# Editing a nanobody against a sugar transporter subunit

The target was the PTS lactose/cellobiose transporter subunit IIA from Traorella: MEDIVMICCQIISKVGEAKSLFVEAMRKARKKEYNNVNELMKKGEQRMLEGQRIHAQMLQKSASKDDNLEINLLLIHSEDQMSSVETISVIAEEYIALCKEIL

The starting binder was a nanobody of 117 residues: QVQLQESGGGLVQPGGSLRLSCAASGSIDDIAVYGWYRQAPGKQRELVAAIASDGFTFYADSVKGRFTISRDNAKNTVYLQMNSLKPEDTAVYYCTAPDSDTEDRYWGQGTQVTVSS

Backbone model:
Amino acid sequence: MEDIVMICCQIISKVGEAKSLFVEAMRKARKKEYNNVNELMKKGEQRMLEGQRIHAQMLQKSASKDDNLEINLLLIHSEDQMSSVETISVIAEEYIALCKEIL
Amino acid sequence: QVQLQESGGGLVQPGGSLRLSCAASGSIDDIAVYGWYRQAPGKQRELVAAIASDGFTFYADSVKGRFTISRDNAKNTVYLQMNSLKPEDTAVYYCTAPDSDTEDRYWGQGTQVTVSS
């Protein structure tokens, strides 16, 4: 039970790293600095997948009921961050493609 | 390797306050979460508070309203402000953080908090 809080925070961290990498890739593409853009996107995808894997493991372990509201809010937060970063991944791909086309 | 060093423990009367600090050193890039755990003699270690990198906080029910966790990323330090202390808060308090590359955690050596009249 107590480890679920730390696990949720780990999910937030992993997907937060992914977000930072995707944003940096978009910034470099906007500046026509394409040297590391593919590597940044690959690292971001890997961090996103790591967070998704931790989340899947947590869902398996948390099949029992938990009435603690603050733990439920933390779980919701970890899931909304994961969903947001998944969306940012798609946007980053399209943004980089656009930069290569018009810049 | 991350090293965690707790400080700020001590003896205090019921109703008193203490501020615990945990300084992180070593390979400390991107510490995602800090946690404070405590363990009283003969009891299981329990999570007291946690703080995520985006500032979200969690508190155990037994300490809500009395304890406040915070972090200073510039100093790589996490704090636990403990107010309105009760004898039941007597324990060794441990700081923890996850390893950035594994599922393991780093732990400090602990700092003793004793609440007694």
């Amino acid at each position: 039970m107590e480890d679920i809080v730390m696990i949720c925070c780990q999910i937030i961290s992993k997907v937060g790293e992914a977000k930072s990498l995707f944003v940096e890739a978009m910034r470099k593409a906007r500046k026509k600095e394409y040297n590391n853009v593919n590597e940044l996107m690959k690292k971001g995808e890997q961090r996103m997948l790591e967070g998704q894997r931790i989340h899947a493991q947590m869902l398996q372990k948390s099949a029992s009921k938990d009435d603690n509201l603050e733990i439920n809010l933390l779980l919701i937060h970890s899931e909304d961050q994961m969903s947001s970063v998944e969306t940012i991944s798609v946007i980053a791909e399209e943004y980089i493609a656009l930069c290569k086309e018009i810049l | 390797q991350v090293q965690l060093q707790e400080s700020g423990g001590g003896l205090v009367q019921p109703g008193g306050s203490l501020r615990l600090s945990c300084a992180a050193s070593g390979s400390i890039d991107d510490i995602a979460v800090y946690g404070w755990y405590r363990q009283a003699p003969g009891k299981q270690r329990e999570l007291v508070a946690a703080i995520a990198s985006d500032g979200f906080t969690f508190y155990a029910d037994s300490v809500k309203g009395r304890f406040t966790i915070s972090r200073d990323n510039a100093k790589n330090t996490v704090y636990l402000q403990m107010n309105s202390l009760k004898p039941e808060d007597t324990a060794v308090y441990y700081c923890t953080a996850p390893d950035s590359d594994t599922e393991d955690r780093y732990w400090g050596q602990g700092t003793q908090v004793t609440v007694s009249s």

The site comprised target residues V5, M6, C9, Q10, I12, S13, K14, I54, L73, L74, H77 and Q81 in helices, and N72 in a loop. Numbering is sequential along each chain and follows no antibody scheme. All structures and binding outcomes here are predictions, with no experimental measurements behind them.

Each round was compared with the reference, meaning the best design up to that point. The first reference was the starting nanobody, which could not be placed on the target with confidence.

## Round 1: R105K

The first edit was R105K in CDR3, and predicted binding held about level. Lysine kept the positive charge of arginine while replacing its broad guanidinium group with a compact amine. Neither version had a reliable pose, so their contacts could not be compared, and the reference stayed unchanged.

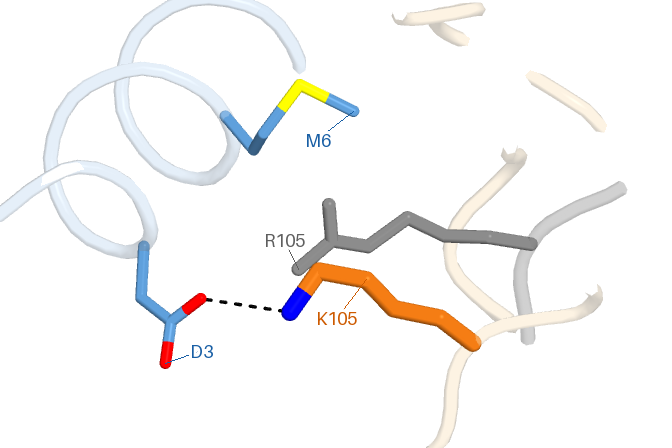
R105K is shown near target D3 and M6, with the old side chain gray, the new one orange and target residues blue. Here and below, any dashes link polar atoms that lie close in one sampled model; the text goes by what most predictions agree on, which may be fewer bonds.

## Round 2: T57H and R105P

When T57H in CDR2 and R105P in CDR3 were introduced, the predicted complex was about as tight as before. Histidine added a polar ring, while proline removed a charge and restricted the backbone. Neither new residue made a lasting contact with the target, and the pair was not kept.

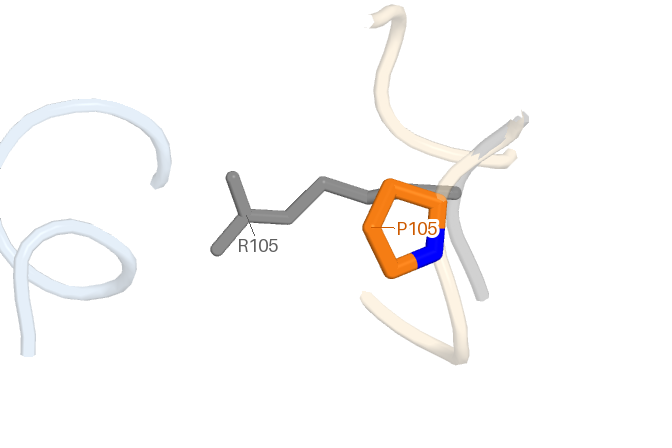
R105P is shown with the old binder laid onto the new pose and no target residue near enough to draw.

## Round 3: Y34V

The Y34V variant was predicted to bind about as tightly as the reference. This CDR1 edit exchanged a large aromatic side chain for a small branched one. The binder's placement remained uncertain, leaving no contacts to interpret, and Y34 was retained.

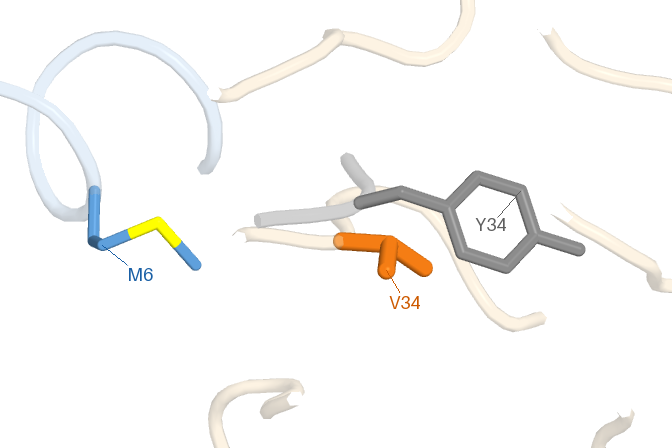
Y34V is shown with target M6.

## Round 4: T96D

Upon the edit T96D, the complex was predicted to form about as readily as before. Aspartate put a negative charge at the base of CDR3, where it only grazed target M6. Methionine offers a carboxylate no complementary charge, which may be why the contact brought no clear benefit. The edit was set aside.

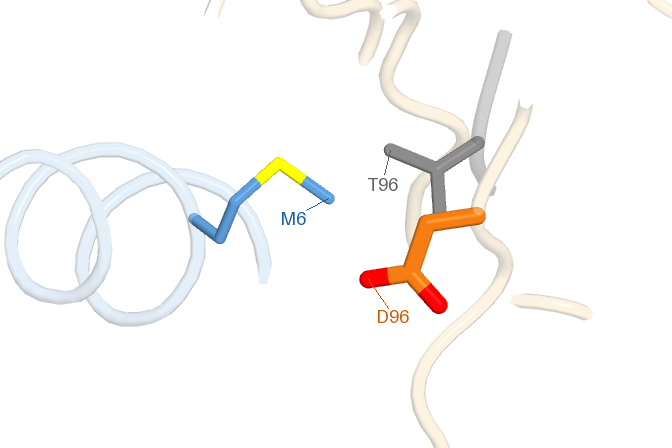
T96D is shown with target M6.

## Round 5: S53N

According to the model, S53N left recognition of the target much as it was. A small hydroxyl side chain in CDR2 became a longer amide, also capable of hydrogen bonding. No dependable pose emerged with either residue, and the starting design remained the reference.

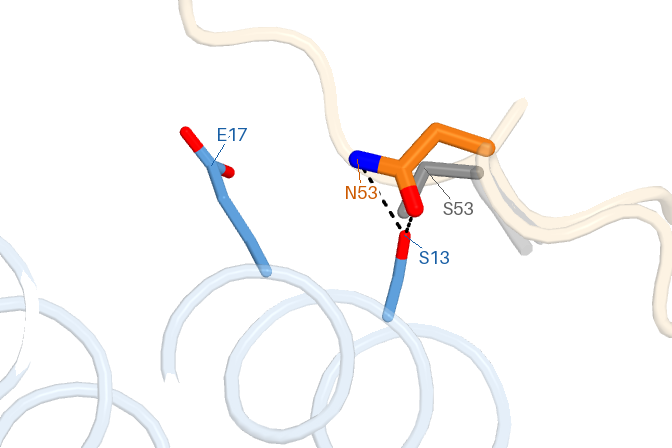
S53N is shown with target S13 and E17, the old binder overlaid on the new pose.

## Round 6: S53D and F58L

Together, S53D and F58L left the binder's predicted hold on the target looser than that of the reference. CDR2 gained a negative charge and lost an aromatic ring. Without a trustworthy pose or a separate test of each edit, the loss could not be assigned to either. Both were dropped.

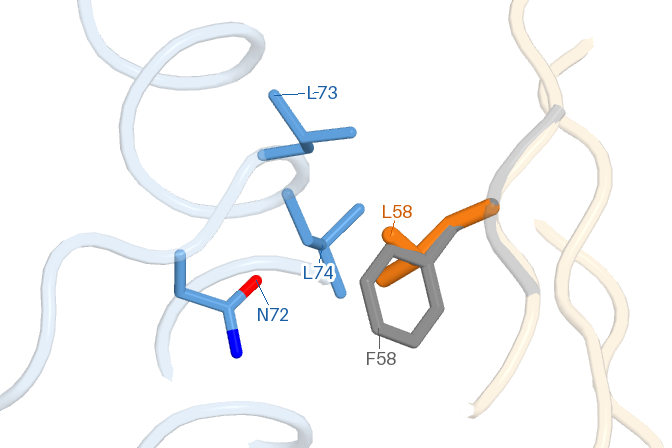
F58L is shown with target N72, L73 and L74, the old binder overlaid on the new pose.

## Round 7: D30K and A50S

The next edits were D30K in CDR1 and A50S in CDR2, and predicted binding worsened. The first reversed a charge, and the second made a small nonpolar side chain polar. The pose was too uncertain for contacts to explain the decline, and neither edit was carried forward.

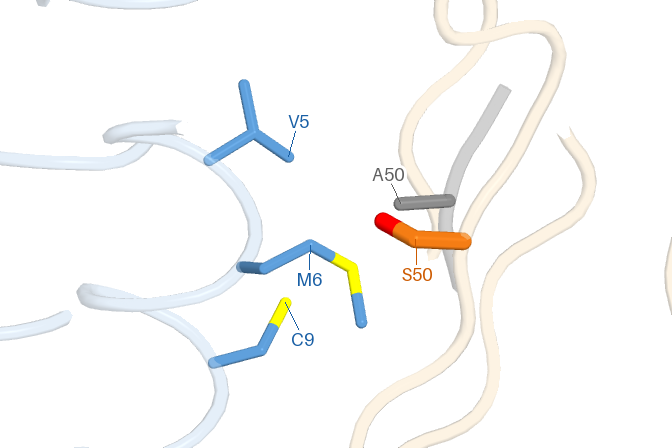
A50S is shown with target V5, M6 and C9.

## Round 8: A52W

When A52W was introduced into CDR2, the modelled complex was weaker. Tryptophan needs far more room than alanine, so crowding was a possible cause, although no reliable pose was available to confirm it. The binder kept A52.

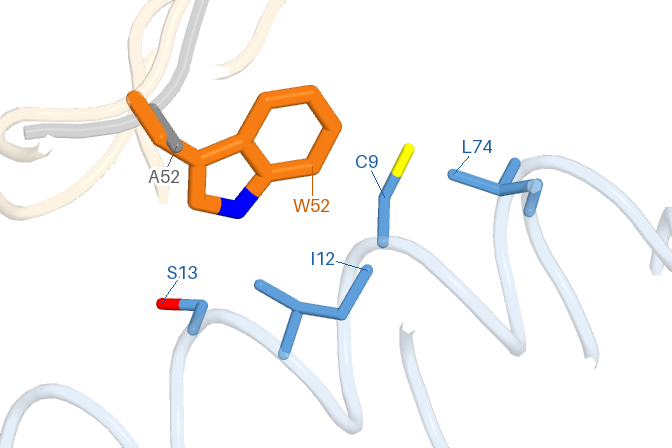
A52W is shown with target C9, I12, S13 and L74, the old binder overlaid on the new pose.

## Round 9: P98A

The P98A variant was predicted to bind far more tightly than the reference. The binder now took up a defined pose, in which A98 of CDR3 just brushed target M6.

So light a contact seemed unlikely to account for so large a gain. Proline restricts backbone angles and lacks an amide hydrogen, so its removal at this position may have let CDR3 adopt a shape better suited to the site. The P98A design became the reference.

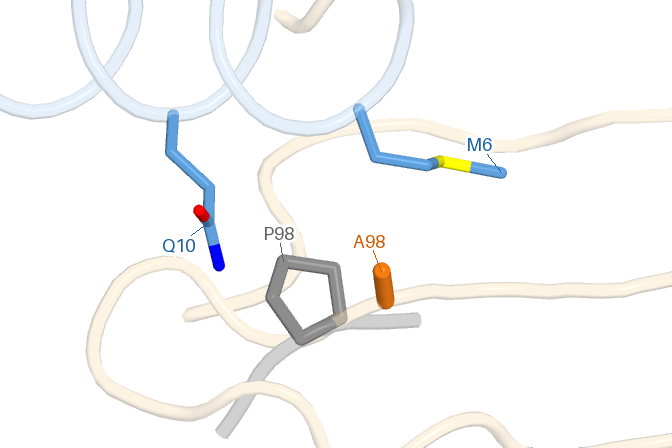
P98A is shown with target M6 and Q10.

## Round 10: A32M

Upon the edit A32M in CDR1, the complex was predicted to form less readily. Alanine had rested against target Q10, whereas methionine found no consistent partner, and the pose shifted. Binder I31 gained packing against target K14 and R47, and binder V33 against target Q10.

In CDR2, however, D54 lost its packing against target I12 and its hydrogen bond to target H77, while binder F56 lost contact with target L73. The longer side chain probably did not fit where alanine had sat, displacing the binder at the expense of CDR2. The edit was rejected.

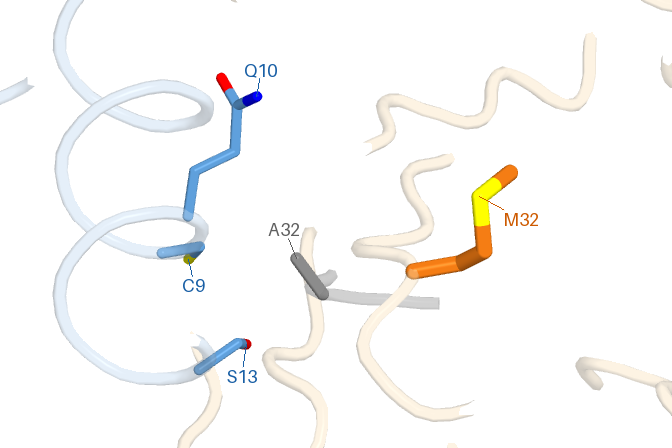
A32M is shown with target C9, Q10 and S13.

## Round 11: F56R

According to the model, F56R severely impaired recognition of the target. The CDR2 phenylalanine had lain against target L73, L74 and H77, a largely nonpolar patch well suited to an aromatic ring. With arginine, the binder could no longer be placed reliably. This suggested that the ring was an anchor for which a flexible, charged side chain was a poor substitute, and F56 stayed.

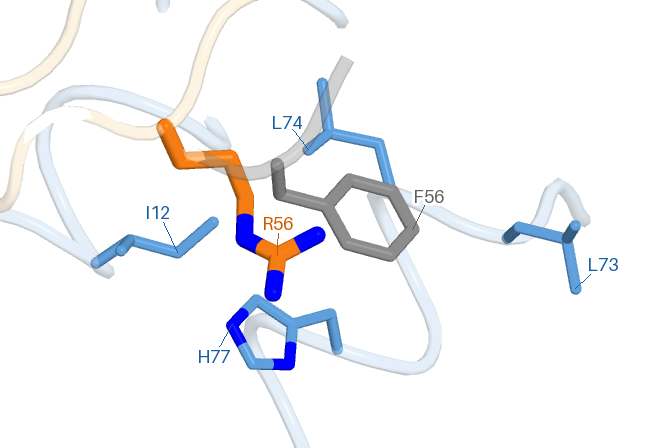
F56R is shown with target I12, L73, L74 and H77.

## Round 12: S53T and R105Y

Together, S53T and R105Y left the predicted hold on the target tighter than that of the reference. In CDR2, serine had only skimmed target I12 and S13, whereas threonine, with its extra methyl group, packed against S13. In CDR3, tyrosine preserved arginine's contact with target M6 and added a hydrogen bond to target Q10.

The pose also shifted. Binder framework residues Y37 and L47 moved from target E2 to D3, with Y37 forming a hydrogen bond there, and binder F58 left target E70. Either edit, or both, could have produced the gain. Both entered the new reference alongside P98A.

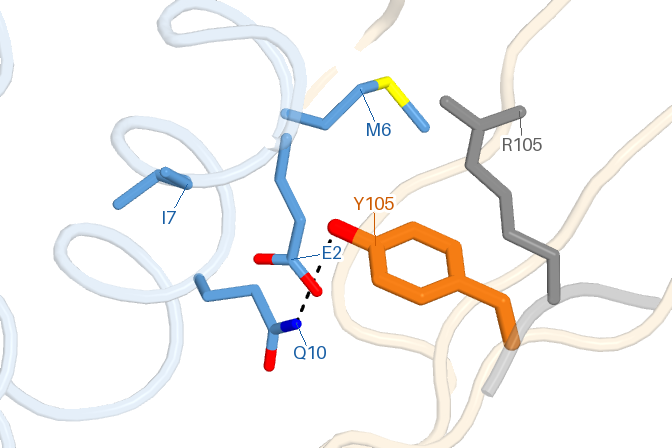
R105Y is shown with target E2, M6, I7 and Q10.

## Round 13: E103R

The edit here was E103R in CDR3, and predicted binding worsened. Glutamate had formed salt bridges with target K14 and R53, packed against target Q10, K14 and I54, and made a backbone hydrogen bond to Q10. Arginine replaced these with a hydrogen bond to target Q57.

Elsewhere, binder F58 gained contact with target E70 and I71, and binder K64 with E70, while the framework lost packing on target D3 and M6. Reversing a charge beside positive target residues was the likely cause of the decline, and E103 was retained.

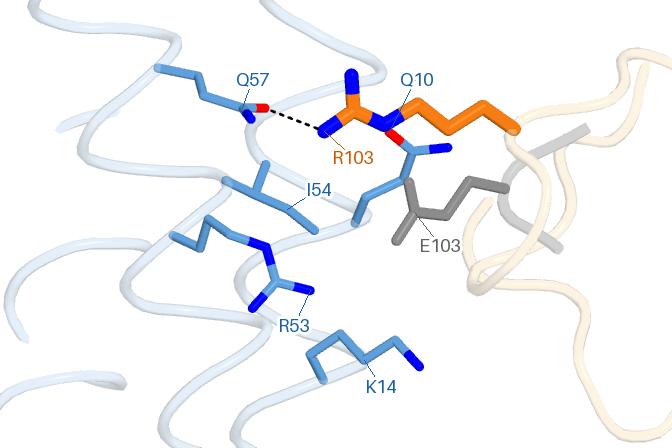
E103R is shown with target Q10, K14, R53, I54 and Q57.

## Round 14: Y105P

When Y105P was introduced, the modelled complex was tighter. Tyrosine's packing against target M6 and hydrogen bond to target Q10 disappeared, and proline made no persistent contact of its own. Framework packing on target D3 and M6 was also lost.

Other CDR3 residues engaged instead. Binder D99 gained a backbone hydrogen bond to target Q10, binder S100 packed against target K14, and binder D101 formed a salt bridge with that lysine. Proline therefore seemed to act by reshaping the loop. It had brought no gain alongside T57H in round 2, so its benefit probably depended on the surrounding sequence. This design became the reference.

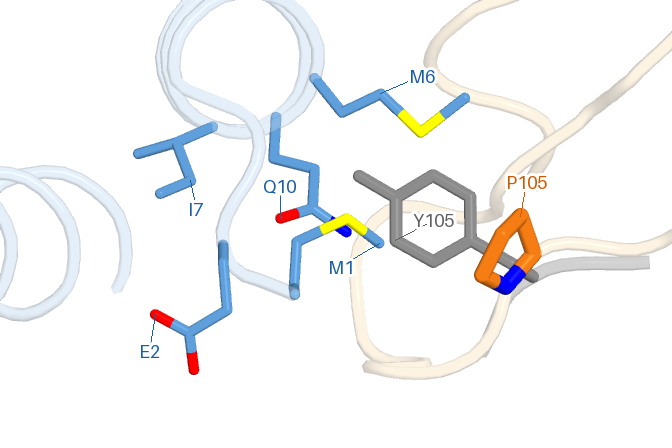
Y105P is shown with target M1, E2, M6, I7 and Q10.

## Round 15: V33F

The V33F variant was expected to bind about as tightly as the reference. Valine in CDR1 had packed against target M6 and C9, and phenylalanine kept those partners while also reaching target V5. This nonpolar surface appeared to accept either side chain without rewarding the extra bulk, so V33 remained.

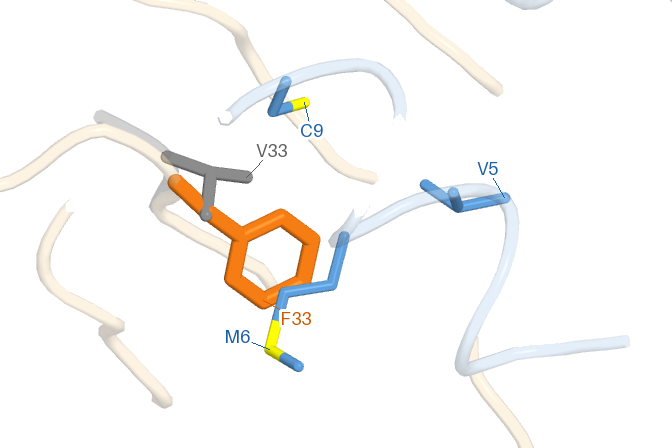
V33F is shown with target V5, M6 and C9.

## Round 16: F58Y

Upon the edit F58Y in CDR2, the complex was computed to form about as readily as before. Both rings lay against target V5, and the added hydroxyl gained no hydrogen bond to the target. The shared ring plausibly did the same work in each, and the reference was unchanged.

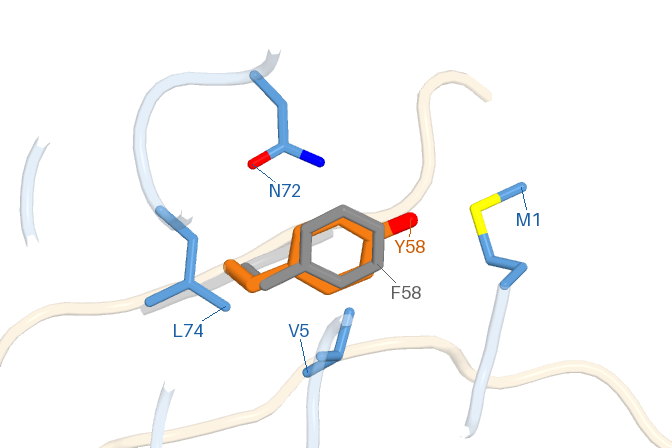
F58Y is shown with target M1, V5, N72 and L74.

## Round 17: E103L

According to the model, E103L left recognition of the target about the same. In the rearranged CDR3, glutamate no longer had a regular target partner, so the salt bridges lost in round 13 were not at stake. Leucine packed against target M6, I7 and Q10.

Binder Y37 and L47 also gained contact with target M6, and binder S100 made a backbone hydrogen bond to target Q10. In exchange, binder A32 and D99 lost their interactions with Q10, and S100 left target K14. Gains and losses apparently cancelled, and the edit was not kept.

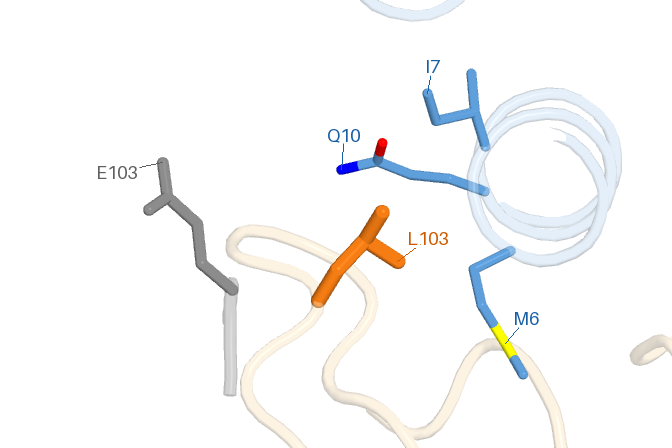
E103L is shown with target M6, I7 and Q10, the old binder overlaid on the new pose.

## The resulting design and its lessons

The best design came from round 14 and differed from the start by S53T, P98A and R105P: QVQLQESGGGLVQPGGSLRLSCAASGSIDDIAVYGWYRQAPGKQRELVAAIATDGFTFYADSVKGRFTISRDNAKNTVYLQMNSLKPEDTAVYYCTAADSDTEDPYWGQGTQVTVSS

It was predicted to bind far better than the starting nanobody, and its interface was modelled with confidence.

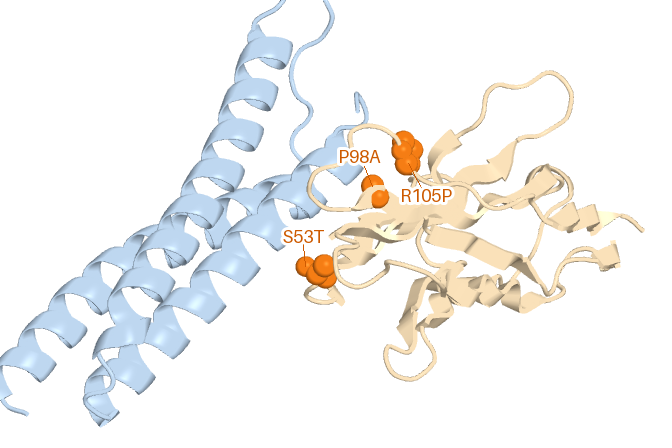
The whole final complex is shown with the target pale blue, the binder pale orange and side chains that differ from the start as orange spheres.

The predictions favored a binder that covered the target's nonpolar patches. The clearest case was aromatic F56 against target L73, L74 and H77. Binder L47 and F58 covered target V5, and binder V33 covered target M6 and C9, with tyrosine tolerated at 58 and phenylalanine at 33. Small side chains suited binder position 32, against target Q10, and position 52, against target C9 and I12.

Polar contacts completed the modelled interface. Binder D54 hydrogen bonded to target H77, binder D99 and T102 made backbone hydrogen bonds to target Q10, and binder S100 and acidic D101 engaged target K14. Alanine at 98 and, in the later background, proline at 105 were favored, probably for their effects on CDR3 shape. The contribution of T53 was never isolated.

The predictions argued against bulky residues at binder positions 32 and 52, arginine in place of the ring at 56, proline at 98, and a positive charge where an acid paired with target K14. Added contact alone did not reliably help. They favored keeping the CDR2 anchor in place while CDR3 offered hydrogen bonds to target Q10 and a negative charge to target K14.